User: The target is a carrier domain-containing protein from Paenibacillus: MMDSKIFEIIKDVVNSYLLELDQVVVIESEVIYGNNKIEYALSSDEYMASISILQNLTYDFFVLDIESETAIVSKTEQFKEIDELFCDLKVDIASFANFKK

The starting design is an 88-residue minibinder: NLVGKTVYELLKDAIDNDDIFFAGFLIIFVALKKGDRRGERYKEKKIDKEFISELIEHAKKKIEILGEEYKEVKEEIKKFIKLLEKLQ

The predicted pose of the binder on its target:
């Protein structure tokens, strides 16, 4: 129960933050893998992002360009506290939402 | 560093590294997102059948190797296999 609490908090943060954005970002997939990780597939008109967050606060952020079918962002970080992760998560989602060619 | 790699290179790397969930993300990208964003383009695009078959075989092997504690993971992989079979 306590282990799954972190993933519910993450779900609240992600969904709340997406509502604040001016740009359209769609959650294509949101999956919790037991008490190991939560994973997102997000999309915009031109890009698709993968976000992976492990129980130990390892954070992976990855962006594909739909037109070129290539990776344009790949980032892995481990955080000590979840609030630090949320700061990066929001910055990365906002950046993803505003990517322009 | 993954920057600059194509989706197909990433799929092969994901399978080679047993990252079935990242492979699933890439398949969602290929099968659904590209088509949806391009209107009817997905219906007209051909998907490399040989590549999809290779991915299916790899995913089936992973299901055989995974233990009982990964039952939910096995079910997700089975769903991705069914999606891949429909794309052929």
């Amino acid at each position: 129960m306590m282990d799954s609490k972190i993933f519910e908090i993450i779900k609240d943060v992600v969904n709340s933050y997406l509502l604040e954005l001016d740009q359209v970002v769609v959650i294509e997939s949101e999956v919790i893998y037991g008490n190991n990780k939560i994973e997102y597939a997000l999309s915009s008109d031109e890009y698709m992002a993968s976000i992976s967050i492990l129980q130990n606060l390892t954070y992976d952020f990855f962006v594909l360009d739909i037109e070129s079918e290539t990776a344009i962002v790949s980032k892995t970080e481990q955080f000590k506290e979840i609030d630090e992760l949320f700061c990066d998560l929001k910055v990365d989602i906002a950046s993803f939402a505003n990517f322009k060619k | 560093n993954l920057v600059g790699k194509t989706v197909y290179e990433l799929l092969k790397d994901a399978i080679d590294n047993d990252d079935i969930f990242f492979a699933g993300f890439l398949i969602i990208f290929v099968a659904l997102k590209k088509g949806d964003r391009r209107g009817e383009r997905y219906k007209e695009k051909k998907i490399d059948k040989e590549f999809i078959s290779e991915l299916i075989e790899h995913a089936k092997k992973k299901i055989e190797i995974l233990g009982e504690e990964y039952k939910e993971v096995k079910e997700e992989i089975k769903k991705f296999i069914k999606l891949l079979e429909k794309l052929q």

Where do they meet?

Advisor: Mainly on the target's strands. Binder F22, F25 and F29, in helix 2, cover a hydrophobic patch including target M48, F62 and L64. Binder G4, K5 and V7 form backbone hydrogen bonds with target A71 and E69. All structures and effects on binding here are computed, not measured. Each mutant is compared with the baseline, the best design so far.

User: Binder Y8 has no steady contact, while F25 and F29 lie against target M48, L64 and their neighbours. Is Y8I+F25H+F29H expected to increase affinity?

Advisor: No; a decrease is expected, and the binder cannot be placed with confidence. Polar histidines probably suit this patch poorly, though Y8I may contribute.

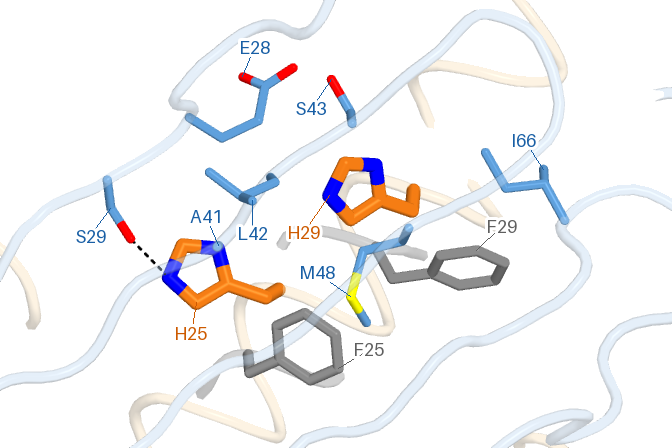
F25H and F29H near target A41, M48 and I66, with old side chains gray, new ones orange and target residues blue. The close-ups each come from a single predicted structure, whose polar contacts are dashed; the discussion ignores those that don't recur across predictions.

User: Besides F29 on that patch, binder K33 forms a salt bridge with target E28, and K34 has no partner. True or false: F29W+K33E+K34R changes binding very little.

Advisor: False; predicted binding deteriorates, with no reliable pose. Tryptophan may be too bulky, and glutamate could repel target E28.

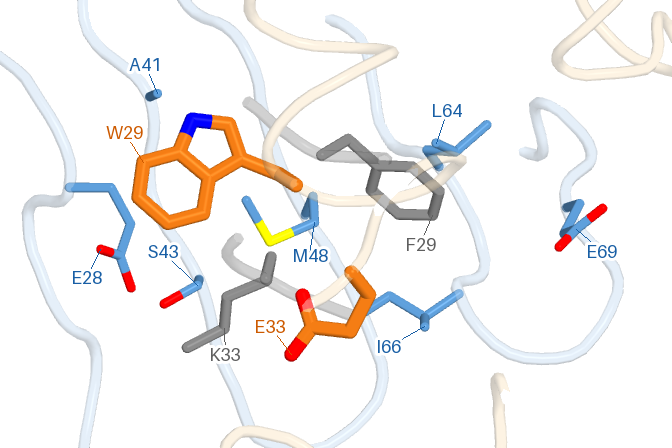
F29W and K33E near target E28, M48 and L64.

User: Binder K5 bonds to target A71, F21 rests on target Y33 and K37, and E57 has no contact. Does K5Q+F21E+E57K disrupt association?

Advisor: No, predicted association is about the same, so the baseline stays. Q5 keeps the backbone bond, which needs no particular side chain. E21 touches both old partners and adds a salt bridge with target K37, perhaps offsetting the lost ring.

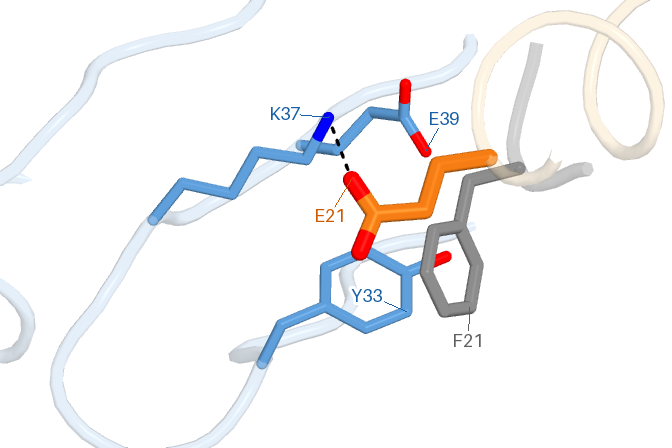
F21E near target Y33, K37 and E39.

User: Binder R38 forms a salt bridge with target E67. Is R38Q expected to raise affinity?

Advisor: No; essentially no change is expected, and it is not kept. Q38 loses the contact, suggesting that this bridge to a target loop is worth little.

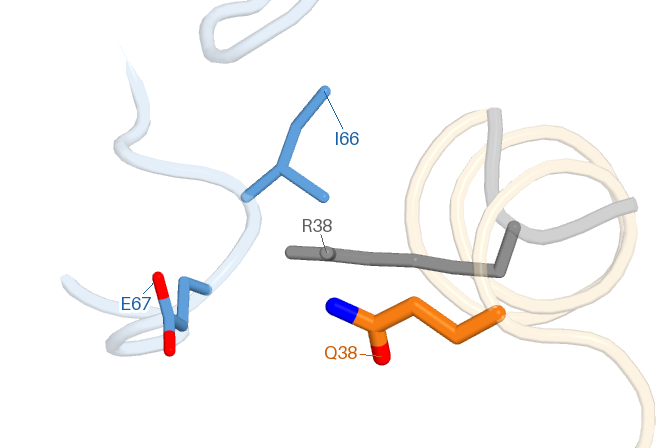
R38Q near target I66 and E67.

User: Binder L2 touches target F62 and S74, V3 touches target I72 and V73, and R37 has no partner. True or false: L2I+V3H+R37Y makes little difference.

Advisor: False; modelled binding weakens, and the placement becomes uncertain. Disturbing the hydrophobic contacts beside the backbone pairing is one possible cause.

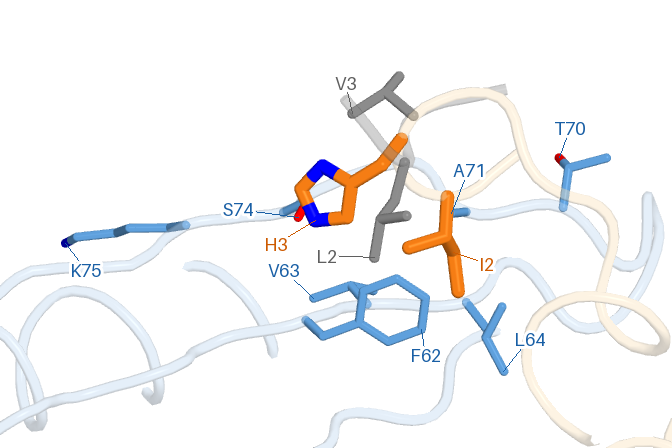
L2I and V3H, laid onto the earlier design's pose, near target F62, A71 and S74.

User: Binder K34 makes no steady contact. Does K34L disrupt association?

Advisor: No, it is predicted to promote association and becomes the baseline. L34 makes no steady contact either, but binder K33 now touches target E69, R37 pairs with target E28, and R38 bonds to the backbone of target S44. The benefit seems indirect.

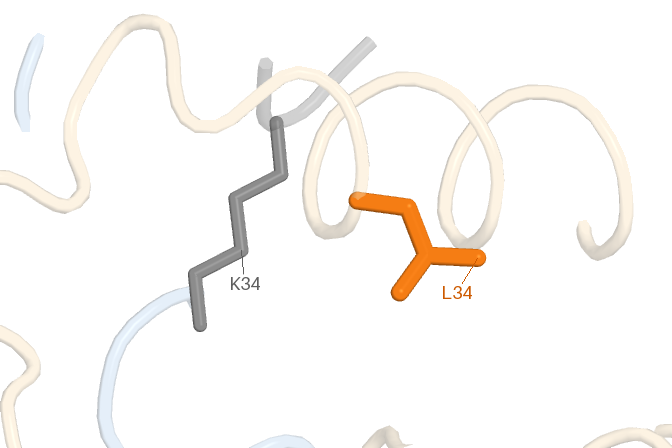
K34L, with the old binder laid onto the new pose and no target residue close enough to draw.

User: Binder F22 lies on target F62, while K46 bonds to the backbone of target S68 and touches E69. Should F22L+K46A increase affinity?

Advisor: No; a decrease is expected. L22 still meets target F62, but A46 only grazes target E69. Losing either the ring or the hydrogen bond could be responsible.

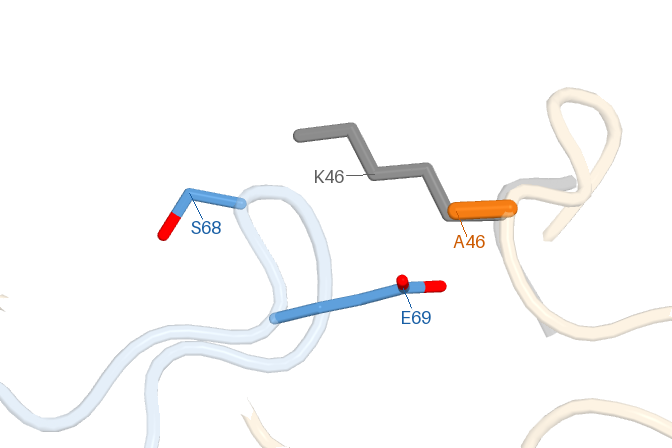
K46A near target S68 and E69.

User: Binder F25 and F29 cover the central patch, and L26 brushes target L64. True or false: F25Y+L26F+F29Y hardly alters binding.

Advisor: False; computed binding worsens. The binder shifts, and none of the new rings holds a steady contact. The patch may not accommodate hydroxyls or extra bulk.

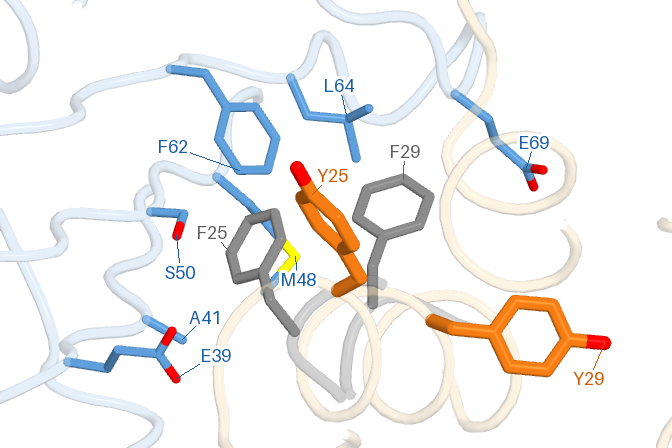
F25Y and F29Y near target M48, F62 and L64.

User: Binder V3 touches target I72 and V73, R37 pairs with target E28, and K46 meets target S68 and E69. Does V3G+R37Y+K46N disrupt association?

Advisor: Yes, disruption is predicted. Y37 hydrogen-bonds to target E28, but G3 and N46 lose contact, the pose moves, and the backbone bonds to target A71 disappear. A flexible glycine may loosen that pairing.

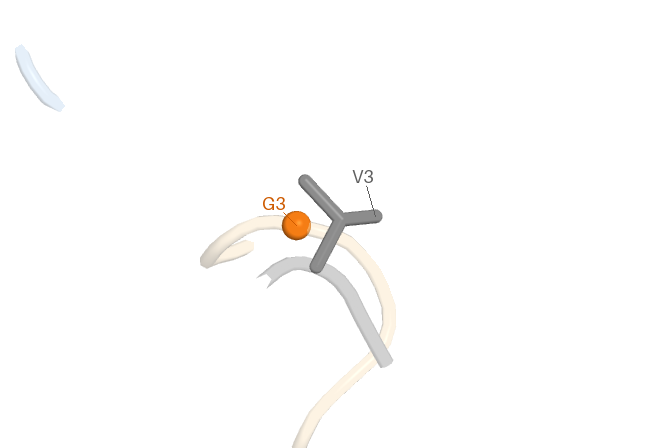
V3G, with the old binder laid onto the new pose and no target residue close enough to draw.

User: Binder K5 bonds to target A71, F22 meets target F62, and K46 reaches target S68 and E69. Is K5H+F22V+K46N expected to increase affinity?

Advisor: No; it is expected to fall. H5 preserves the backbone bond, but V22 and N46 appear too short to reach their partners.

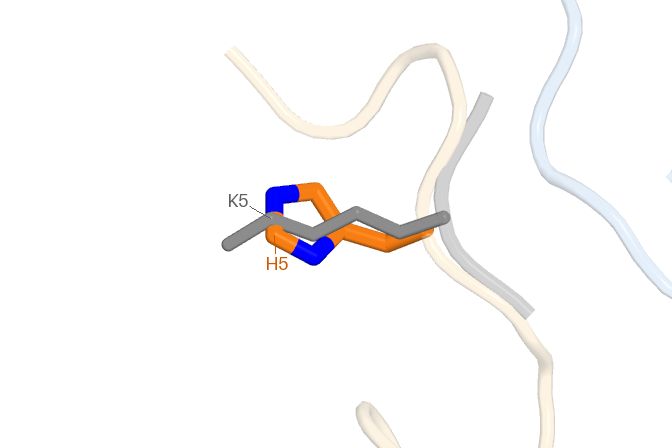
K5H, with no target residue close enough to draw.

User: Binder F22, R37 and I47 contact target F62, E28 and E69, respectively. True or false: F22Y+R37K+I47K changes binding very little.

Advisor: False; predicted binding declines. Y22 stays on target F62, while K37 and K47 hold no steady contacts. Positive charge alone seems insufficient to engage these glutamates.

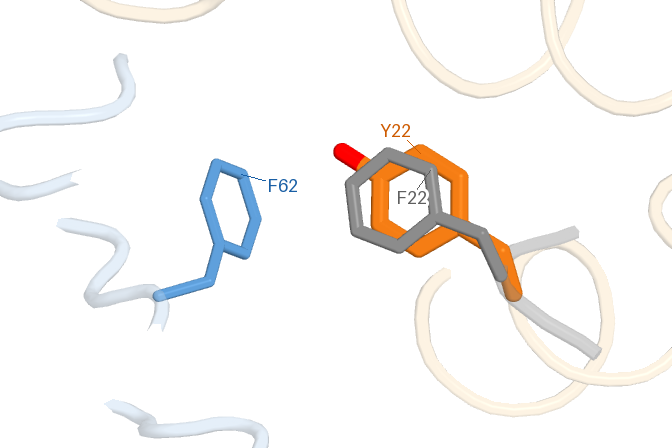
F22Y beside target F62.

User: Binder F21 rests on target Y33 and K37, R38 bonds to target S43 and S44, and Y70 has no contact. Does F21E+R38Q+Y70I disrupt association?

Advisor: No, predicted association improves greatly, giving a new baseline. In a shifted pose, E21 pairs with target K37, Q38 is free, and I70 touches target S29. Binder K33 gains target E28 and M48, and L34 reaches target E69. Earlier mutants with F21E or R38Q were neutral, so Y70I or the combination may matter, but nothing separates them.

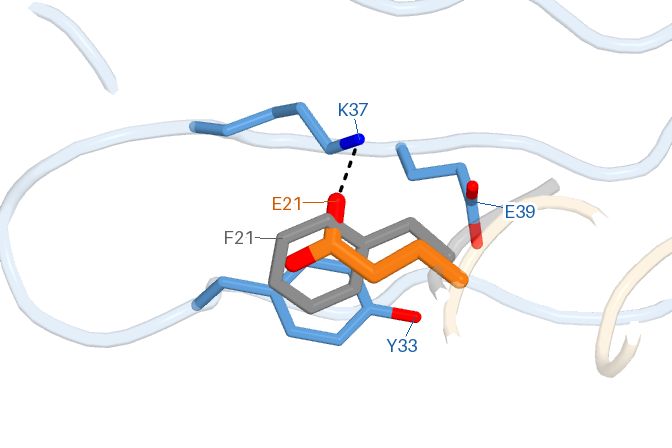
F21E beside target Y33, K37 and E39.

User: Binder L2 and F22 both touch target F62, and L66 grazes target S29 and V31. Should L2Q+F22K+L66Q increase affinity?

Advisor: No; a large decrease is expected. Q2 and K22 still reach target F62, but Q66 loses contact, the pose changes, and binder K33 leaves target E28 and M48. Polar groups probably make poor cover for the target's ring.

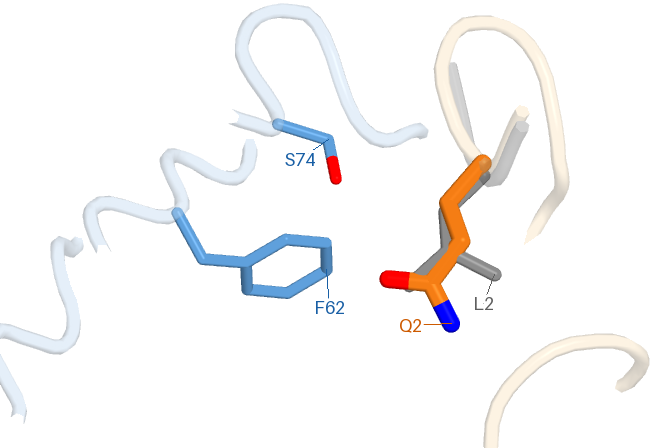
L2Q near target F62 and S74.

User: Binder L34 now lies against target E69, while G35 and H58 have no partners. True or false: L34K+G35A+H58F has little effect.

Advisor: False; modelled binding deteriorates sharply. None of the new residues makes steady contact, and binder R37 loses backbone bonds to target I66 and E67. The helix may sit less well against that loop.

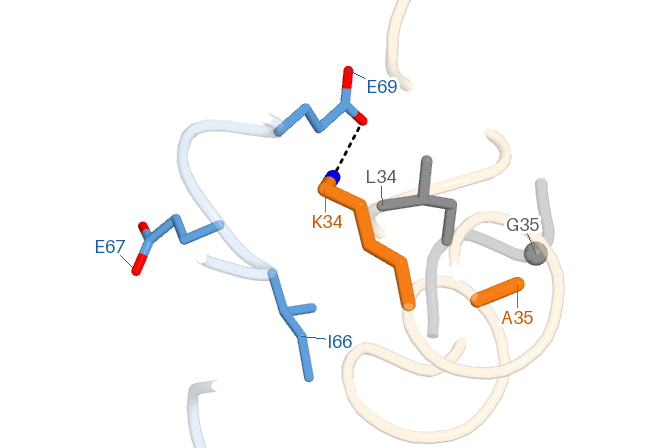
L34K and G35A near target I66, E67 and E69.

User: Binder E40 has no contact, while K62 bonds to target Y33 and pairs with target E39. Does E40K+K62M disrupt association?

Advisor: No, association is predicted to improve, and both substitutions carry forward. K40 has no partner and M62 only brushes target V31 and Y33, while binder V7 regains target L64 and E69. Added positive charge at 40 may suit this acidic target, but the contacts do not settle the cause.

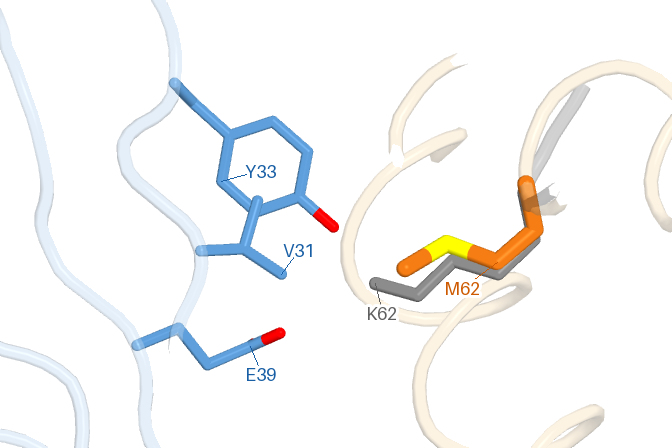
K62M near target V31, Y33 and E39.

User: Binder T6 grazes target E69 and T70, K33 engages target E28, M48 and I66, and I65 touches target Y33. Is T6I+K33Q+I65L expected to increase affinity?

Advisor: No; a steep drop is expected, with no dependable pose. Glutamine lacks lysine's charge and some of its hydrocarbon reach, though the other substitutions may share the cost.

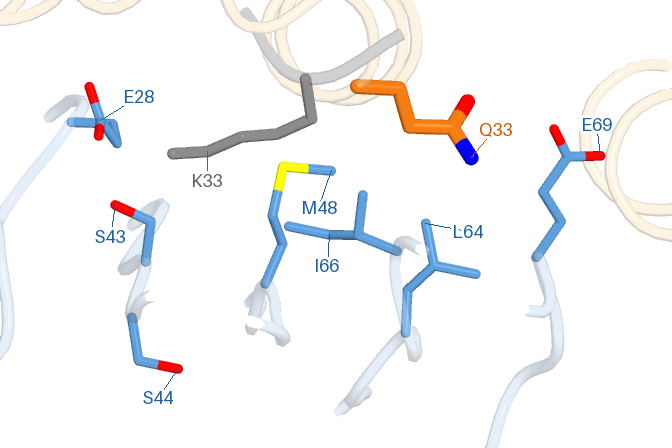
K33Q near target E28, M48 and I66.

User: Binder L34 still contacts target E69. True or false: L34K alone changes binding very little.

Advisor: False; predicted binding is far worse. K34 scarcely reaches target E69, the binder shifts, and K33 loses target E28 and M48. In this background, leucine seems to help hold the pose.

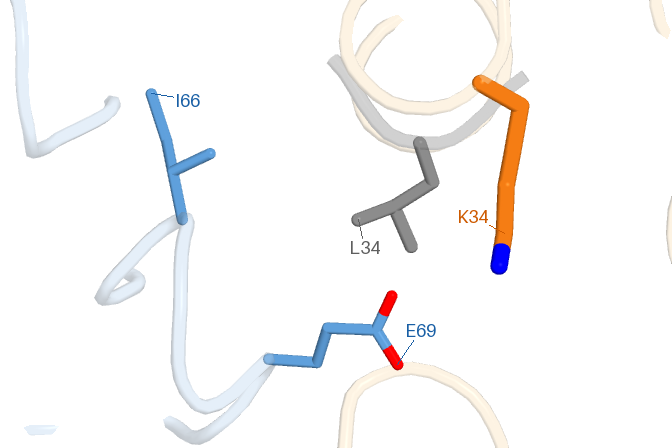
L34K near target I66 and E69.

User: With binder L34 on target E69, and G39 and E54 making no contact, does L34K+G39A+E54R disrupt association?

Advisor: No, it is predicted to promote association and is kept. K34 now lies against target I66 and E69, although binder K33 loses its bridge to target E28. Since L34K alone fares badly on the same baseline, G39A, E54R or both reverse the outcome without steady contacts of their own. Alanine may stabilize helix 2, or arginine may improve the charge balance.

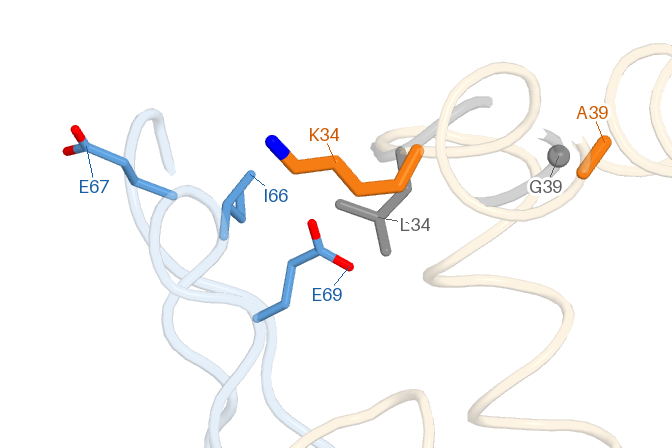
L34K and G39A near target I66, E67 and E69.

User: Which design is best overall?

Advisor: That last mutant, which has a confident interface and is predicted to bind far better than the start. It carries F21E+R38Q+G39A+E40K+E54R+K62M+Y70I, with lysine restored at 34: NLVGKTVYELLKDAIDNDDIEFAGFLIIFVALKKGDRQAKRYKEKKIDKEFISRLIEHAKKMIEILGEEIKEVKEEIKKFIKLLEKLQ

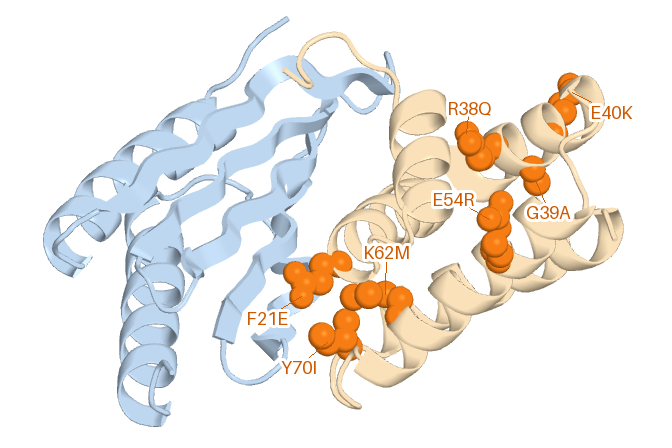
The final complex, target pale blue and binder pale orange, with side chains that differ from the start as orange spheres.

User: What does this target want from a binder?

Advisor: The predictions favor phenylalanines at binder 22, 25 and 29 over the patch around target M48, F62 and L64. They also favor hydrophobic L2, V3 and V7 flanking the backbone pairing with target A71 and E69, where the side chain at binder 5 seems less important.

Around that core, the best model has binder E21 paired with target K37, R37 and R41 paired with target E69, and I65 and I70 against target Y33 and S29. Long side chains at binder 33 and 34 cover target I66. Lysine is favored at 33, while the choice of leucine or lysine at 34 depends on the rest of the binder. The salt bridge from binder 38 appears dispensable.

The predictions argue against polar, smaller or bulkier replacements for the core phenylalanines, glycine or histidine at binder 3, and glutamate or glutamine at 33. These warnings come from combined substitutions, so each is an inference.